We start with a 72-residue minibinder and its target, the alpha subunit of phenylalanyl-tRNA synthetase from Flavobacteriaceae, possibly just one domain of it.

Here is the target: MRKDIDIPEVTDVHIAIVREWNTEYEWFDWYAYVINERKLPIEMVMVVSKGSDGQRKTATMRHAFPVVGPRDSQKVELIQAEVLEFDNQFDLSFFCEGKLYDKSFRFPKGSVTEKTIGKLPLLEAKGAMAQ

And here is the starting binder: SIEERFKAFAKKNAEKEEEVLPSDVKELDEGDPNAEVFIFIITNKKGNTFKFTILYFPKTGAFEVAVEQLPQ

Co-folded model of the target and the binder:
């Protein structure tokens, strides 16, 4: 008996680091976002962020959101510019249609810069999508 | 059930093993009358044990997670 090969993989939900203009302070900030391109809400969303430069580590940050609506995004956390020089990993977990999804997303050190960012789905600002 | 969902999350997360320093443990308001508290003690495949504390607010669906690494 074969089930649908629709194994729970995360292909329509992304983690991105987004460069946003802060009009109040007149500078750019970097933010992590969850981008939900699915036509269904994702629920019980958890993002765990970790950074390392081989010697130092950032504090592990845990962010929880009840829901990210269909075809919508969620700002997760401010990323200090210094942290972009680390290898950064974001572990995403969520439920959709009662199934648990889990994926690790990585941004190698130096991979997120003004020169490497581009257009993102569902957002006006530019950024880098994680793999 | 919501508890089963949180337990599944905790088991999955624990396998991604990270050193959790005592200074990195987030304090949660476990006495909040609007919250349900779930605690899971999970030992991963490498033998490291973590305590997951999840504060769940049924009225809004909000939740918070703290992870502490327990000594062997």
């Amino acid at each position: 008996m074969r089930k649908d090969i629709d194994i729970p993989e995360v292909t329509d939900v992304h983690i991105a680091i987004v460069r946003e203009w802060n009009t109040e302070y007149e500078w750019f900030d970097w933010y992590a976002y969850v981008i939900n391109e699915r036509k269904l809400p994702i629920e019980m969303v958890m993002v765990v962020s970790k950074g390392s430069d081989g010697q130092r580590k950032t504090a592990t940050m845990r962010h929880a959101f009840p829901v990210v609506g269909p075809r919508d995004s969620q700002k997760v956390e401010l990323i200090q510019a210094e942290v972009l020089e680390f290898d950064n990993q974001f572990d995403l977990s969520f439920f959709c249609e009662g199934k648990l999804y889990d994926k690790s997303f990585r941004f190698p050190k130096g991979s997120v810069t003004e020169k490497t960012i581009g257009k993102l789905p569902l957002l006006e600002a530019k950024g880098a999508m994680a793999q | 059930s919501i508890e089963e969902r949180f337990k599944a999350f905790a088991k999955k997360n624990a396998e991604k093993e990270e050193e959790v320093l005592p200074s990195d443990v987030k304090e949660l308001d476990e006495g909040d009358p609007n919250a349900e508290v779930f605690i899971f003690i999970i030992t991963n495949k490498k033998g490291n044990t973590f305590k997951f504390t999840i504060l769940y607010f049924p009225k809004t669906g909000a939740f918070e997670v703290a992870v502490e690494q327990l000594p062997q």

The binder lays its first helix and third strand against the target's strands and neighbouring loops. Along the helix, I2, R5 and F6 gather around target M44, F9 meets target M46 and S93, and K12 and K16 reach target D102. From the strand, F63, V65 and V67 cover target M44, M46, A64 and R62.

Every structure and binding outcome we discuss is a computer prediction, with nothing measured. Substitutions are always in the binder, and each mutant is built from, and compared with, the best design so far, the current lead.

## Mutant 1: F63Y

Binder F63 rests against target M44, M46 and A64. If we make it tyrosine, predicted binding falls sharply. Y63 keeps those contacts and hydrogen-bonds to the backbone of target M44 and V45, while binder E18 gains a salt bridge to target K57. These gains don't explain the loss, though burying a hydroxyl may cost more than its bonds repay.

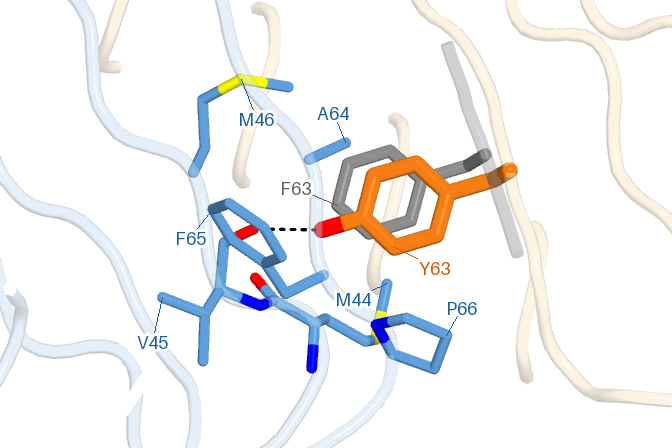
F63Y, with the old side chain gray, the new one orange, and target residues including M44, V45, M46 and A64 blue. In every panel, a dashed line is a polar contact in that particular model; the text goes by what most predictions agree on, which may be fewer bonds.

## Mutant 2: E18Y

E18, in a binder loop, just grazes target K50. The call for E18Y: predicted binding is far down. The mutant cannot be placed reliably on the target. Possibly a negative charge suits this lysine-bearing edge better than a bulky ring.

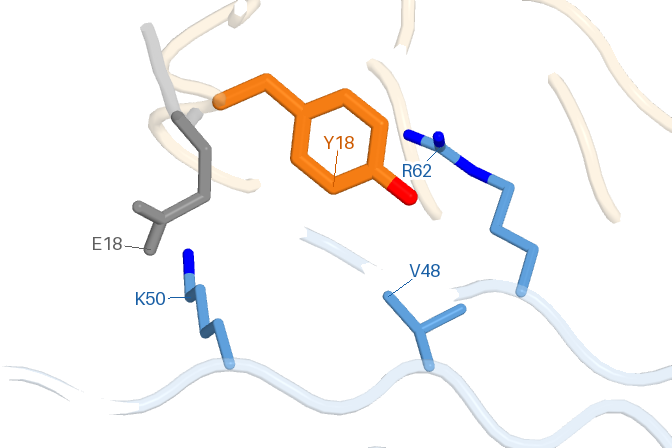
E18Y near target V48, K50 and R62.

## Mutant 3: K16E and F63Y

Binder K16 touches target D91, forms a salt bridge with D102 and hydrogen-bonds to S104. We reverse its charge and again put tyrosine at 63, by the target's methionines. This pair versus the current lead: a large predicted advantage to the lead. No dependable arrangement emerges. Glutamate could repel the target's aspartates, but F63Y alone already produces a large loss.

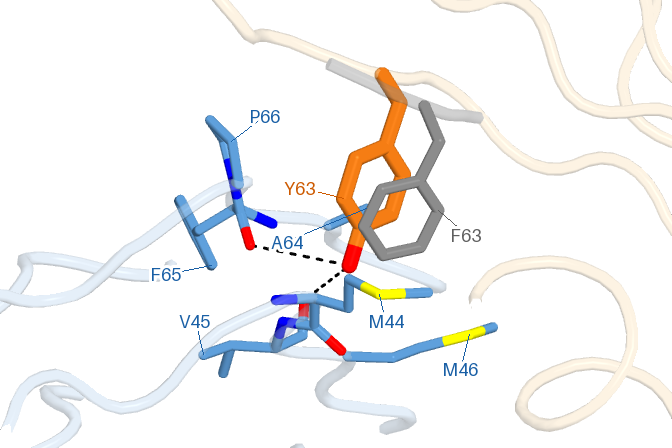
F63Y beside target M44, M46 and A64.

## Mutant 4: R5T and V67E

Binder R5 pairs with target E43 and lies against M44 and F95, while binder V67 touches target R62. Given R5T and V67E, predicted binding drops steeply, and the binder's position is uncertain. Threonine lacks arginine's charge and reach, which may matter, but we cannot separate the substitutions.

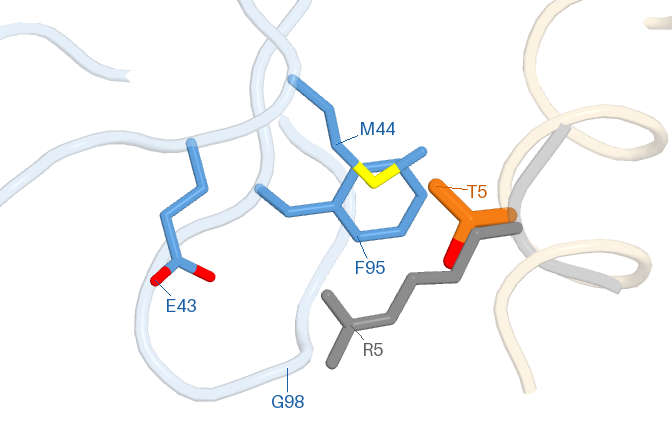
R5T, overlaid on the earlier design's pose, with target E43, M44 and F95.

## Mutant 5: F63K and V67M

Both sites are on the binder's third strand, F63 over target M44, M46 and A64, and V67 beside target R62. If they become lysine and methionine, binding is expected to fall a long way. We get no trustworthy geometry. A charge in that greasy patch is a plausible cause, although V67M may contribute.

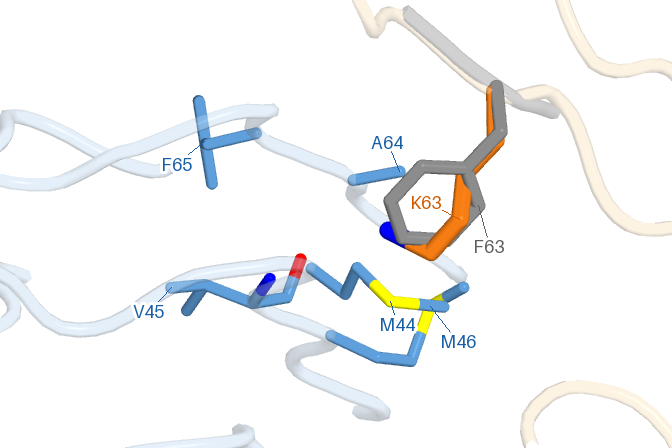
F63K, overlaid on the earlier design's pose, with target M44, M46 and A64.

## Mutant 6: K16E and V65S

Now the charge reversal opposite target D102 comes with serine in place of binder V65, which touches target M46. Here the prediction is much weaker binding, with no settled placement. The pair probably sacrifices both a salt bridge and nonpolar contact.

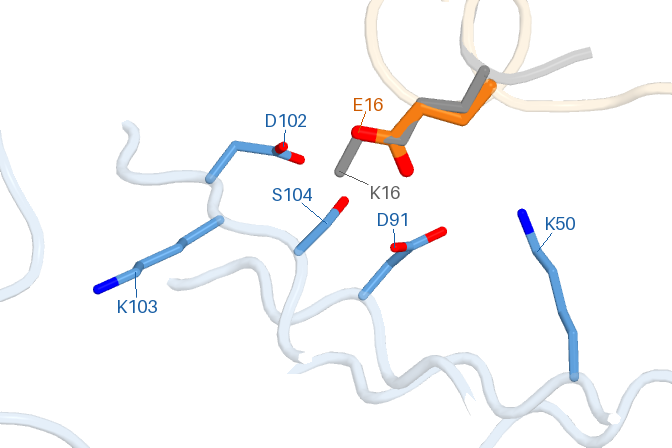
K16E, overlaid on the earlier design's pose, with target D91, D102 and S104.

## Mutant 7: R5H and V65F

Histidine replaces the arginine paired with target E43, and phenylalanine replaces the valine on target M46. Set against the current lead, this mutant is predicted to lose heavily. Binder H5 still touches target M44 and F95, but the salt bridge is gone. Binder F65 keeps target M46 and adds V48, R62 and A64. The lost charge pair, crowding by the ring, or both could outweigh that extra contact.

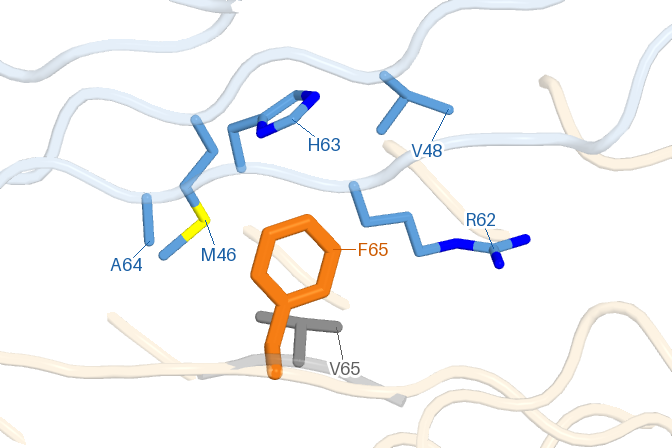
V65F among target M46, V48, R62 and A64.

## Mutant 8: A8D and F63K

A8, on the binder's helix, brushes target L100, and F63 sits by the target's methionines. With aspartate at 8 and lysine at 63, modelled binding plunges, leaving the complex poorly defined. Both substitutions put charge near nonpolar surface, and stripping water from it is likely costly.

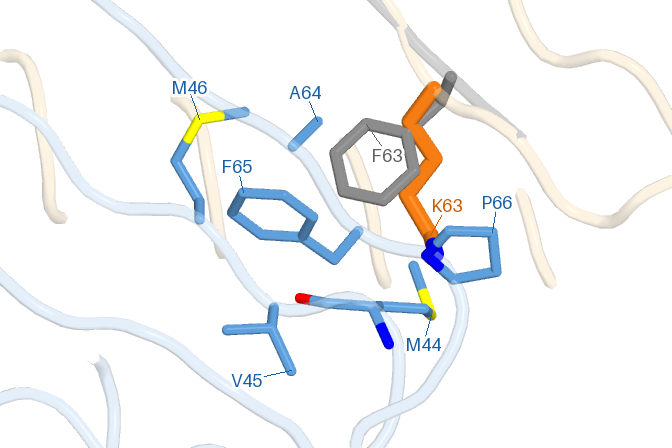
F63K, overlaid on the earlier design's pose, with target M44, M46, A64 and P66.

## Mutant 9: V20W and V67D

Binder loop residue V20 skims target R62, and binder V67 leans on that same arginine. If we apply V20W and V67D, computed binding goes far down. The new contacts cannot be read with confidence. Tryptophan may be too bulky, or aspartate may give up useful packing; an acid near an arginine guarantees no gain.

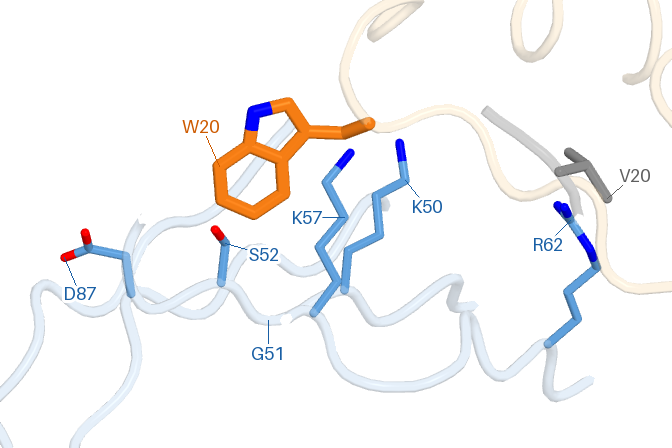
V20W, overlaid on the earlier design's pose, with target K50, K57 and R62.

## Mutant 10: F6W and V65I

Binder F6 touches target M44, and binder V65 touches target M46. The call for enlarging them to tryptophan and isoleucine: predicted binding is down. Each keeps its partner, but binder I2 loses target M44 and binder F9 loses target S93. The added bulk may nudge the helix out of position.

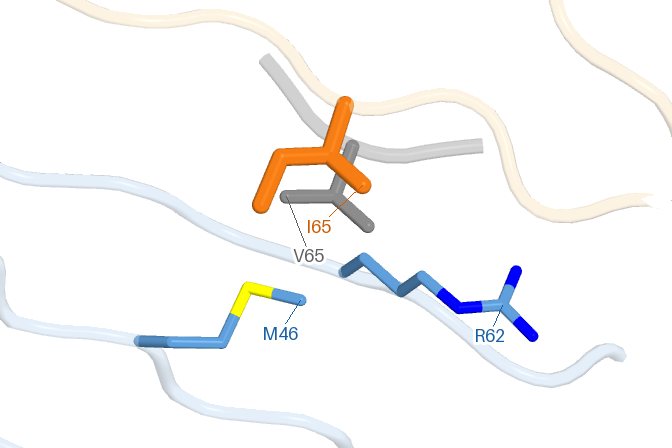
V65I beside target M46 and R62.

## Mutant 11: K16Y and F63Y

Tyrosines replace both the lysine paired with target D102 and the phenylalanine by target M44. Mutant versus current lead: the prediction strongly favors the lead. No clear binding mode appears. Losing the salt bridge could hurt, but with F63Y present we cannot judge K16Y alone.

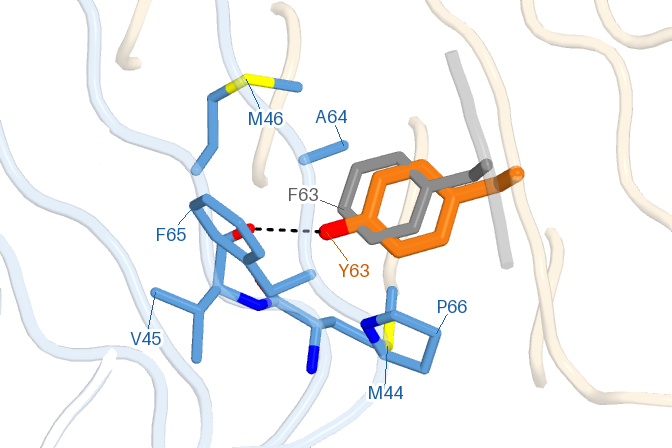
F63Y with target M44, V45, M46 and A64.

## Mutant 12: K12Y and F63L

Binder K12 lies against target D102, and binder F63 against target M44, M46 and A64. Given K12Y and F63L, expected binding drops sharply, and where the binder sits is unclear. Leucine may not fill the ring's space, or tyrosine may fit poorly on the helix.

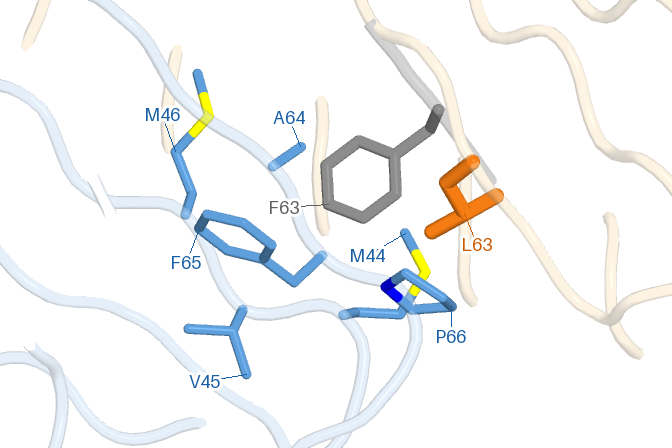
F63L with target M44, M46 and A64.

## Mutant 13: K12V

Here only binder K12 changes, a lysine that touches target D102 without forming a salt bridge. If it becomes valine, predicted binding goes up. V12 retains target D102 and adds target L100, so a compact nonpolar side chain seems to suit the neighbouring leucine. We carry K12V forward as the current lead.

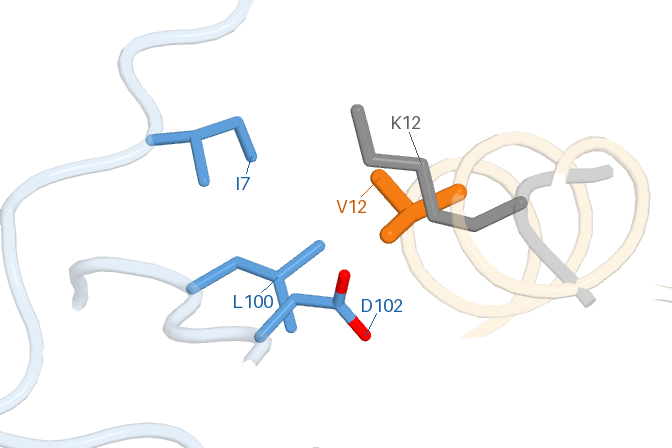
K12V with target I7, L100 and D102.

## Mutant 14: E17Y and K45P

In this lead's loops, E17 forms a salt bridge with target R62, and K45 lightly brushes target M1. For E17Y with K45P, the verdict is much lower predicted binding. Binder Y17 hydrogen-bonds to target R62, while P45 has no lasting contact. Giving up the charge pair may be costly, and proline may also distort its loop.

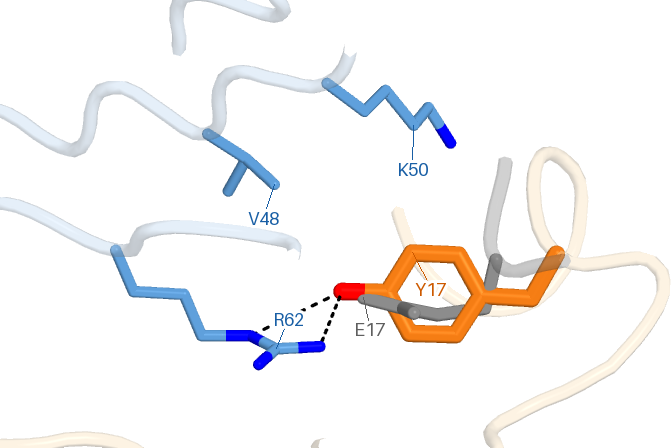
E17Y near target V48, K50 and R62.

## Mutant 15: E18D and S23A

Binder E18 grazes target K50 and K57, while S23, also in a binder loop, has no regular partner. E18D with S23A versus the current lead: roughly a predicted tie. D18 forms a salt bridge with target K50, and A23 remains unengaged. Water may compete with that bridge, leaving little net benefit. Neither substitution is kept.

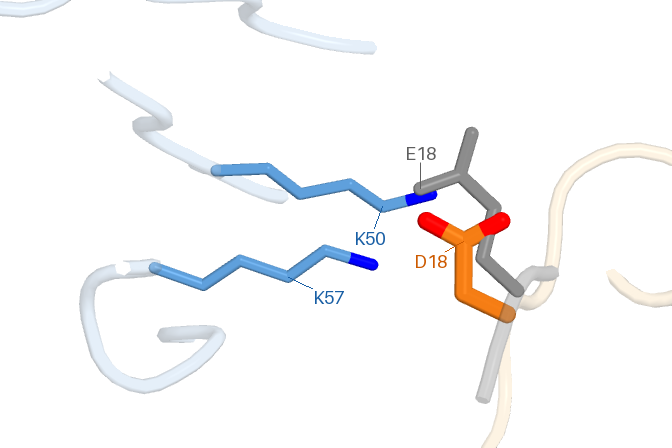
E18D with target K50 and K57.

## Mutant 16: E15V

E15 sits on the binder's first helix without consistently touching the target. With valine there, predicted binding drops. V15 finds no partner either, so contacts don't explain this. Valine's weaker preference for helices, or the changed charge, might matter at this site.

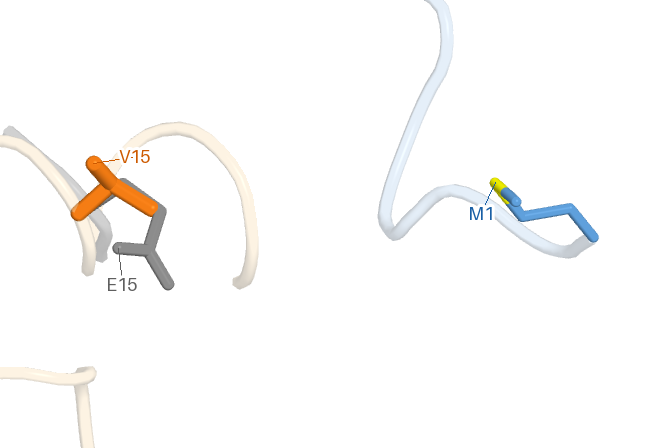
E15V with target M1.

## Mutant 17: A8E and F9M

In the current lead, A8 touches target I5, and F9 meets target M46 and S93. If we introduce A8E and F9M, predicted binding rises. Binder E8 only skims target F95 and L100, while M9 keeps target M46 but loses S93. Flexible methionine may settle more easily than a rigid ring, though either substitution could be responsible. Both join K12V in the current lead.

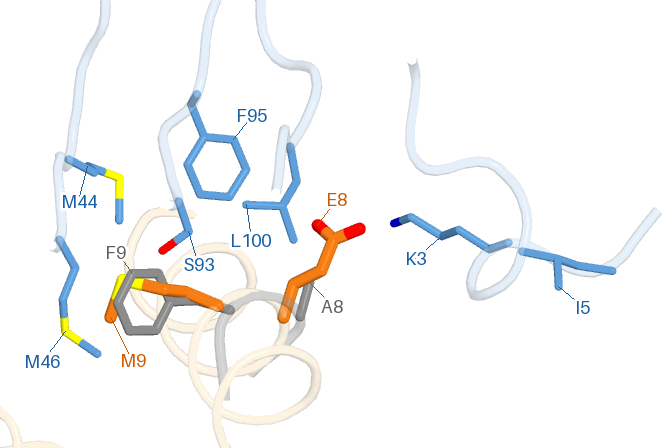
A8E and F9M with target I5, M46, S93, F95 and L100.

## Mutant 18: G31N

G31 lies in a binder loop with no persistent target contact. The call for G31N: predicted binding is about flat. Asparagine doesn't engage the target either, which probably accounts for the tolerance. The lead keeps its glycine.

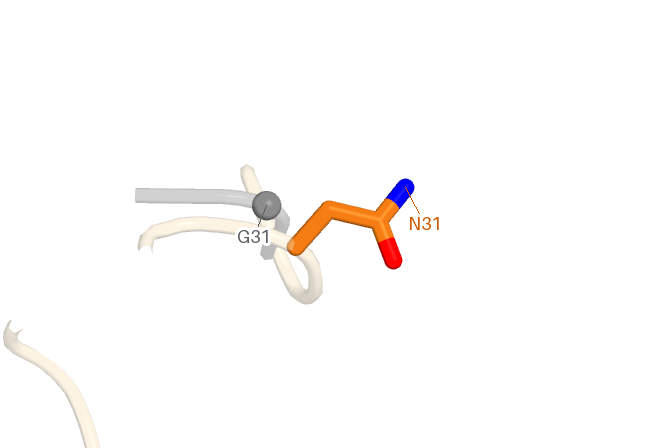
G31N, with no target residue near enough to draw.

## Mutant 19: F63S

Binder F63 now rests on target M44 and A64. Serine here versus the current lead: a wide predicted margin for the lead. S63 scarcely reaches target A64. Binder M9 picks up target M44, S93 and F95, while binder K16 loses its hydrogen bond to target S104. Removing the ring likely leaves a hollow that this rearrangement cannot make up for.

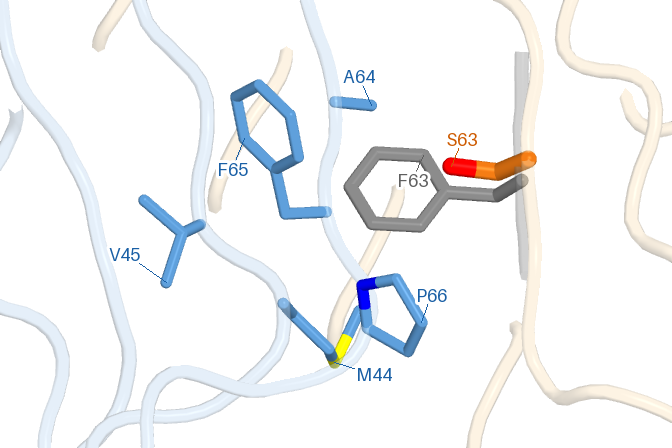
F63S with target M44, A64 and P66.

## What the target wants

The best design overall is mutant 17, carrying A8E, F9M and K12V. It is predicted to bind far better than the start, with a confidently modelled interface.

Here is its sequence: SIEERFKEMAKVNAEKEEEVLPSDVKELDEGDPNAEVFIFIITNKKGNTFKFTILYFPKTGAFEVAVEQLPQ

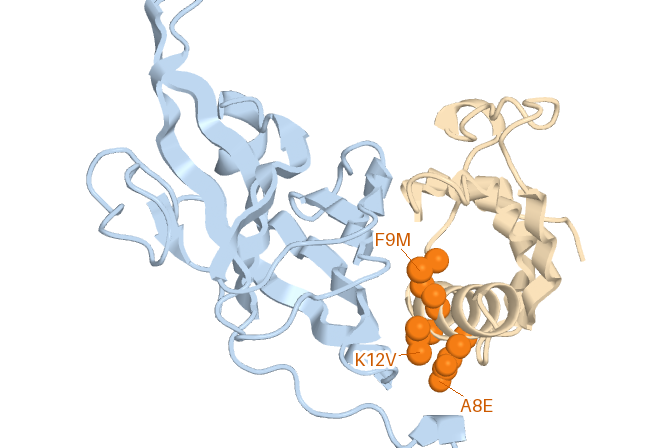
The final complex, with the target pale blue, the binder pale orange, and side chains that differ from the start as orange spheres.

The predictions favor a close nonpolar fit around target M44 and M46, supplied by binder I2, F6, M9, F63 and V65. Phenylalanine at 63 has the clearest support, since tyrosine and serine each cause a large predicted loss alone. Valine is favored over lysine at binder position 12, beside target L100, while methionine at 9 and glutamate at 8 are supported only as a pair.

Around that core, the favored design matches charges: binder R5 with target E43, binder K16 with target D102, binder E17 with target R62, and binder E18 with target K57. Binder N13 also touches target M46 and hydrogen-bonds to target S93, and binder V67 rests against target R62. The evidence for keeping binder positions 5, 16, 17, 65 and 67 comes from double mutants, so it is less direct.

The predictions argue against polar or charged groups in the central patch, extra bulk around it, and trading the loop glutamates for tyrosines. They also favor keeping binder E15, despite its lack of a partner. On this surface, added contacts alone are a poor guide to a better design.